User: The target is a nucleotidyl transferase domain-containing protein from the OM43 clade.

Target sequence: MKAMILSAGMGSRMGYLTKNTPKPLLKIGNQTLLEIQLNKLMQAGISQFLINVSYLGDKIIEFVSNKYKNSSNLKIQFSKEDHPLETAGGIVNALEFFDDNPFLVTNADIFTNFDYSLLVKQKLFDDVSAYLILVPNPEFKTVGDYGLEGNKLSFTKDFTYSGIGIYKKEMFQGFKKGEKIKLKSILDDYILNKKIDGSLYHGYWSDIGTAERLEFENKKNDYK

Starting minibinder sequence: MDEEEKQEYNWFLKLLKKAVEKGFESLTEKQQIMLSAFLRENADKYGADDPEYIELLKKYKKQ

Advisor: All structures and binding effects here are computed, not measured, and may be mistaken.

User: The first trial is W11Y. In the binder's first helix, W11 rests against target loop residues E139 and F140. How does the variant stack up against the starting design, our reference, on predicted binding?

Advisor: Behind it. Y11 keeps both contacts and adds a hydrogen bond to E139. Elsewhere, binder M34 and E41 gain contacts, but binder E4 loses its salt bridge to target R13. The smaller ring probably covers the loop less well.

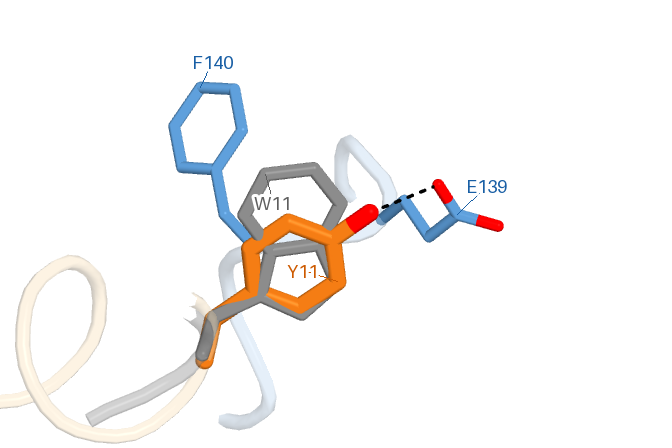
W11Y beside target E139 and F140, with the old side chain grey, the new one orange and target residues blue, as in every close-up. These views use one predicted model apiece and draw its polar contacts as dashes; only those that persist from model to model count as bonds in the text.

User: Does W11S, at that same contact with target E139 and F140, favour or disfavour predicted binding?

Advisor: Strongly disfavours it. No reliable placement of the binder emerges. Serine offers almost none of tryptophan's surface, which suggests that this loop needs a broad ring against it.

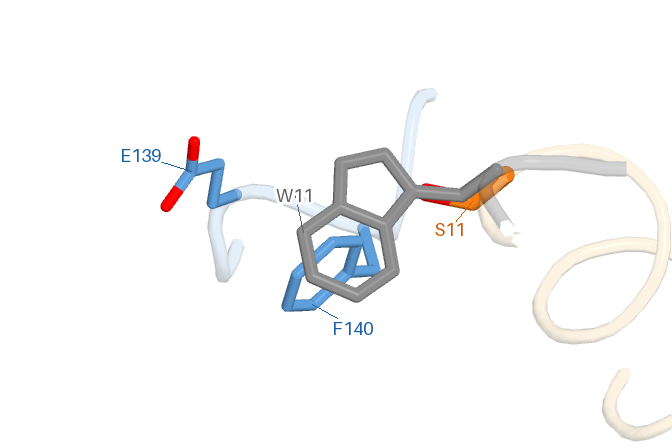
W11S with target E139 and F140.

User: F38, in the binder's second helix, lies against target E212. Would you expect F38D to destabilise the complex?

Advisor: Yes, the complex is likely much less stable, and its arrangement becomes uncertain. Aspartate removes the ring and brings a negative charge near a glutamate, so lost packing and repulsion may both contribute.

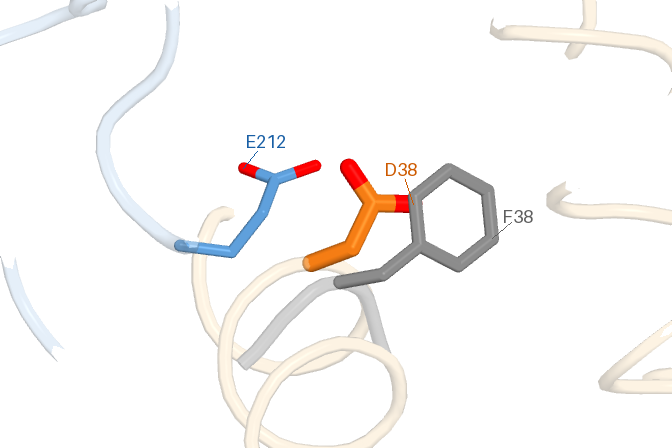
F38D with target E212.

User: Binder E4, in the first helix, forms a salt bridge with target R13 but sits near the like-charged D207. Would E4H be expected to raise or lower binding?

Advisor: Lower it, most likely. H4 only grazes target R13 and K141. Losing the salt bridge apparently costs more than is gained by easing repulsion from D207.

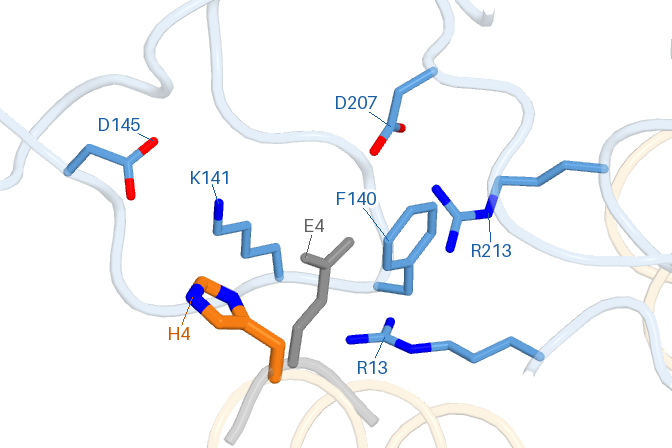
E4H among target R13, K141, D207 and R213.

User: Q31, in the binder's second helix, makes only glancing contact with target E139. How does Q31L compare with the reference on predicted binding?

Advisor: Far behind it, with no dependable binding geometry. So light a contact does not explain so large a loss, though leucine may be a poor neighbour for a carboxylate that glutamine could hydrogen bond to.

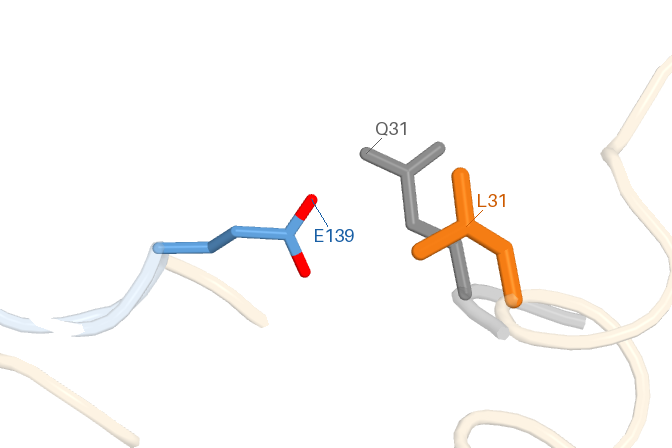
Q31L with target E139.

User: Next door, binder K30 leans on F216 in a target helix. Is K30Y predicted to favour binding or disfavour it?

Advisor: Favour it, and this variant becomes the reference. Y30 touches both F216 and target E139, while binder E5 gains a salt bridge to target R13 and binder M34 meets target R213. The flat ring plausibly spans the gap between the target's helix and loop.

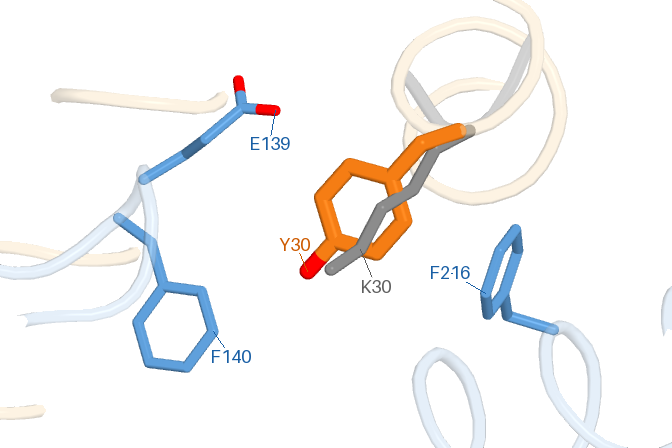
K30Y with target E139, F140 and F216.

User: One helical turn along, binder I33 contacts target F216 and K219. Would you expect I33F to destabilise the complex?

Advisor: Yes, it is likely destabilised. F33 keeps those partners and reaches target E215, but binder F12 loses contact with target E212, and two like-charge pairings also disappear. The larger side chain may nudge the binder out of its close fit.

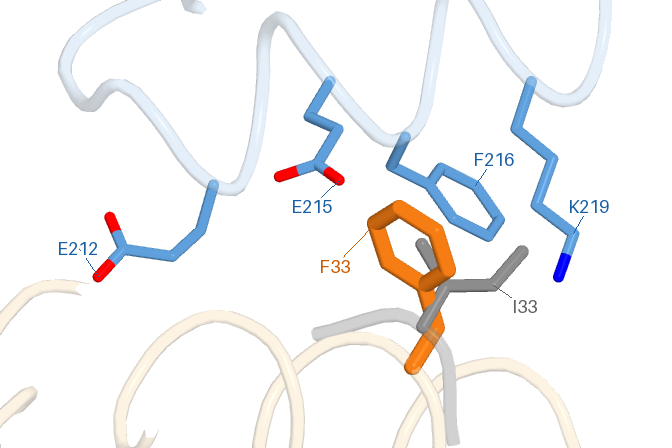
I33F with target E212, E215, F216 and K219.

User: R40, in the binder's second helix, forms a salt bridge with target E215 and lies near the positive K219. Relative to the reference, should R40F raise or lower binding?

Advisor: Lower it, most likely. F40 finds no lasting partner on the target. The ring seemingly offers nothing to replace arginine's interaction with E215.

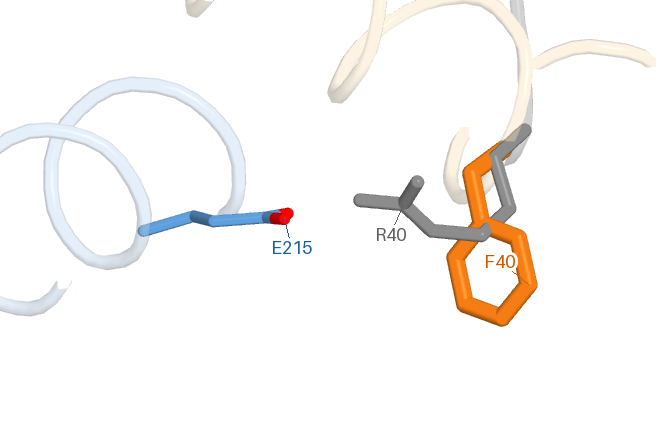
R40F with target E215.

User: Binder Y30 now touches target E139 and F216. How does Y30R stack up against the reference on predicted binding?

Advisor: Behind it. R30 keeps only F216, although binder E4 gains a salt bridge to target R213. Arginine might seem a natural partner for E139, but no such pair forms, so the ring's shape probably matters more than charge.

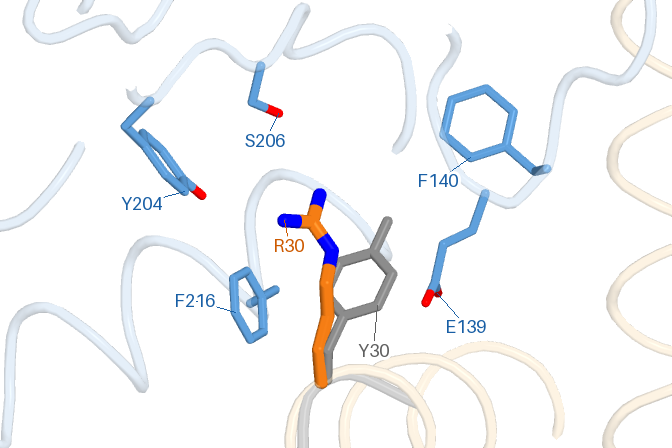
Y30R with target E139, F140 and F216.

User: Back at binder F38, which rests on target E212, does F38W favour or disfavour predicted binding?

Advisor: Favours it, so W38 joins Y30 in the reference. It still lies against E212, while binder N42 loses its hydrogen bond to that residue. With no new partner, the contacts leave the gain unexplained, though the larger ring may cover the glutamate's carbon chain better.

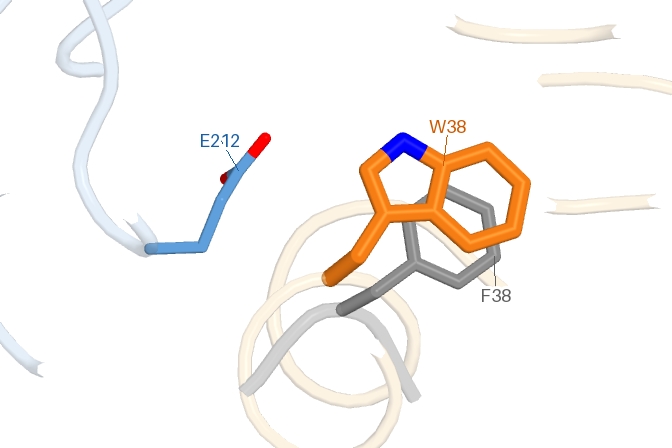
F38W with target E212.

User: Binder R40 pairs with target E215, close to K219. Would you expect R40K to destabilise the complex?

Advisor: Yes, the complex is likely destabilised. K40 retains the salt bridge and is no longer close to K219, so the contacts give no clear cause. Arginine's broad guanidinium group may simply engage the carboxylate better than lysine's amine does.

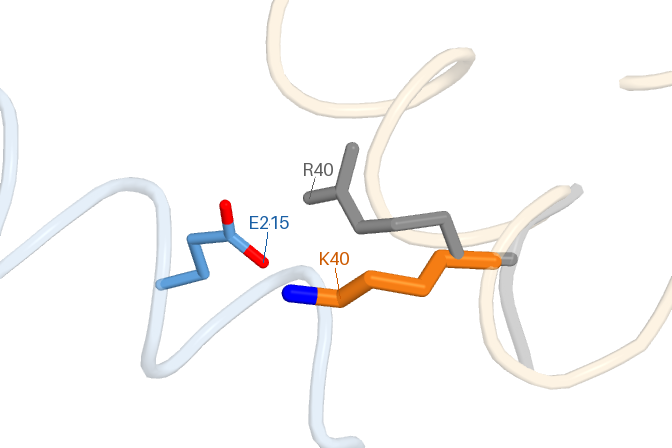
R40K with target E215.

User: Y30K puts the original lysine in place of the binder ring touching target E139 and F216. With W38 present, would it be expected to raise or lower binding?

Advisor: Lower it, most likely. K30 reaches only F216, and binder M34 loses target R213. Both contacts that vanish arrived with tyrosine, supporting the idea that its ring helps seat this helix.

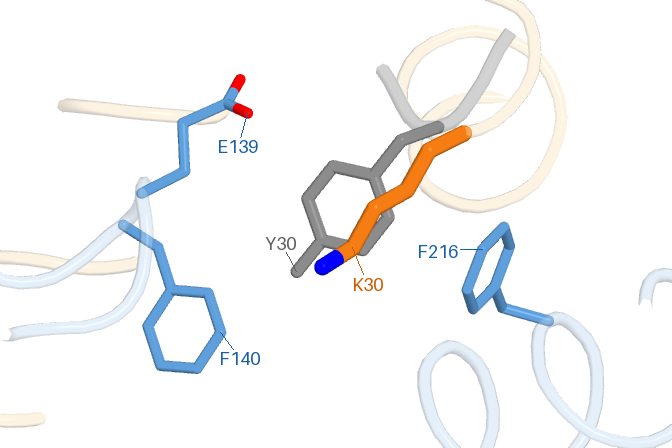
Y30K with target E139, F140 and F216.

User: How does Y30M, at the same spot between target E139 and F216, compare with the reference on predicted binding?

Advisor: Far behind it, and where the binder sits becomes doubtful. A flexible hydrophobic chain apparently cannot substitute for the ring. Why it fares worse than lysine or arginine is unclear.

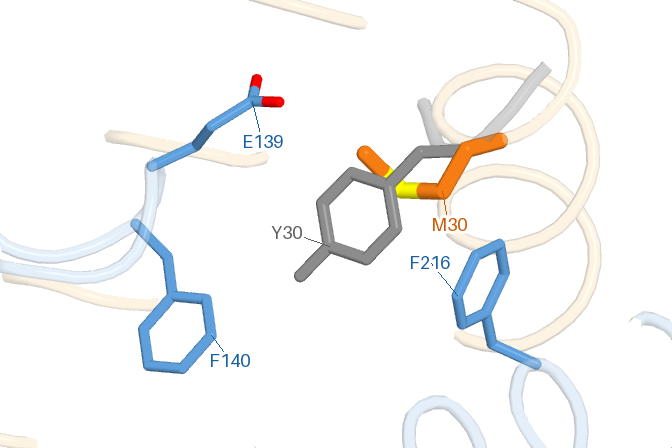
Y30M overlaid on the reference, with target E139, F140 and F216.

User: In the first helix, binder E8 forms salt bridges with target R13 and R213, touches F140 and lies near the like-charged E212. Does E8D favour or disfavour predicted binding?

Advisor: Strongly disfavours it, leaving no trustworthy model of the complex. Aspartate keeps the charge but is one carbon shorter, probably too short to reach both arginines while lying against F140.

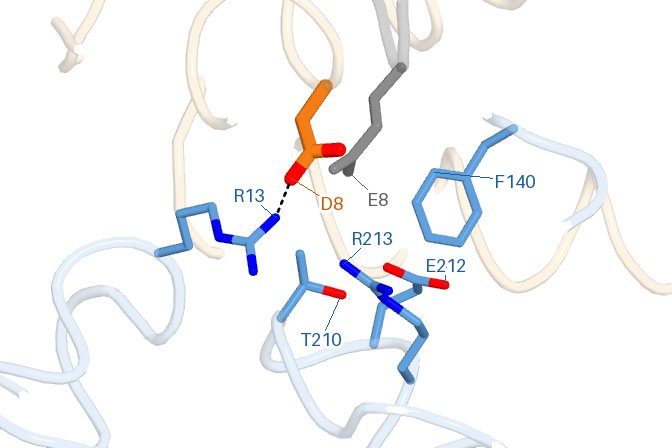
E8D with target R13, F140, E212 and R213.

User: In the current reference, binder W11 covers target E139 and F140 and hydrogen bonds to the E139 backbone. Would you expect W11K to destabilise the complex?

Advisor: Yes, it is likely destabilised severely. The binder is modelled in a different position, with K11 against target F125, paired with D127 and near the like-charged K152. That shift suggests the original site depends on the ring, and that a charge opposite to E139's is no replacement.

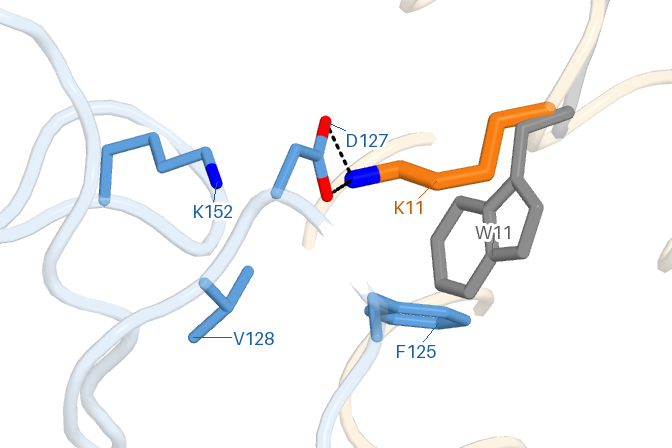
W11K with the two binders superimposed, showing target F125, D127, V128 and K152.

User: Q7, in the binder's first helix, touches target K141 and hydrogen bonds to T142 and to the backbone of both T142 and V143. Should Q7L raise or lower binding relative to the reference?

Advisor: Lower it sharply, most likely. L7 merely brushes target F140 and T142, and binder E41 loses target A211. Leucine's side chain cannot hydrogen bond, so the loop's exposed backbone is probably left without its partner.

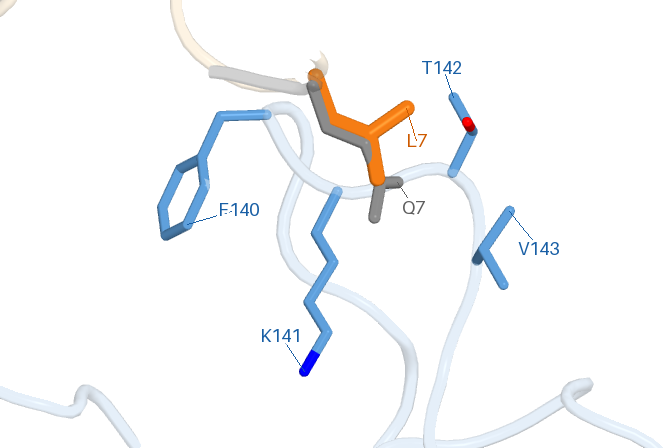
Q7L with target F140, K141, T142 and V143.

User: Binder E41, in the second helix, touches target A211. How does E41Y stack up against the reference on predicted binding?

Advisor: Ahead of it, and Y41 is carried forward. It keeps A211, adds contact with target Y16 and L17, and hydrogen bonds to Y16. Binder N42 regains its hydrogen bond to target E212, while binder E5 loses its salt bridge to target R13. Tyrosine likely suits this largely nonpolar patch, extending the interface with both its ring and its hydroxyl.

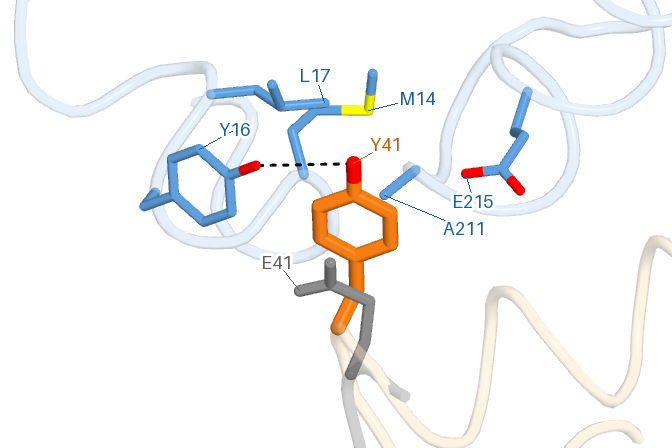
E41Y with target Y16, L17, A211 and E215.

User: Binder Y30 still spans target E139 and F216. Is Y30L predicted to favour binding or disfavour it?

Advisor: Disfavour it strongly, and the binder has no convincing position on the target. As with methionine, hydrophobic character alone seems insufficient. Leucine lacks tyrosine's reach, flat face and hydroxyl, and these trials do not separate which matters most.

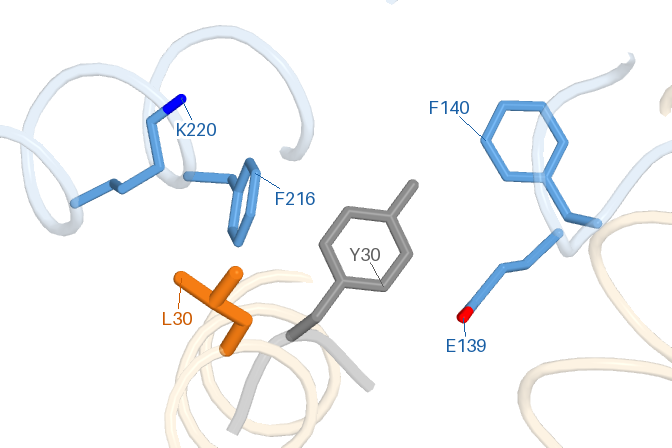
Y30L with target E139, F140 and F216.

User: Which design is best overall?

Advisor: The one carrying K30Y, F38W and E41Y, which is predicted to bind far better than the starting design and has a confidently modelled interface.

Final sequence: MDEEEKQEYNWFLKLLKKAVEKGFESLTEYQQIMLSAWLRYNADKYGADDPEYIELLKKYKKQ

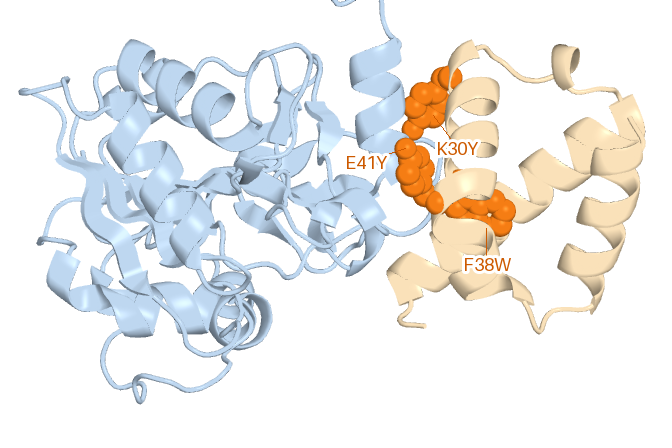
The final complex, with the target pale blue, the binder pale orange and side chains that differ from the start as orange spheres.

User: What does this target want from a binder?

Advisor: The predictions favour a first helix that fits the target's E139 to V143 loop and nearby arginines precisely. That means binder Q7 to hydrogen bond with the loop backbone, W11 to cover target E139 and F140, and a full-length glutamate at 8 to reach target R13 and R213. Glutamate is also preferred to histidine at binder position 4, near the target's positive residues.

On the binder's second helix, they favour aromatic rings at selected sites: Y30 across target E139 and F216, W38 against target E212, and Y41 on target Y16, L17 and A211. Between and around these, they favour keeping binder Q31, which hydrogen bonds to target E139 in the final model, the compact I33 by target F216, and R40 opposite target E215.

They argue against shrinking binder residues 8 or 11, putting leucine at 7 or 31, placing an acid at 38, or giving up the ring at 30. Rings are not welcome everywhere, since phenylalanine lowers predicted binding at both 33 and 40. Nor is matching charge enough: E8D and R40K both preserve it, and both are predicted to bind worse.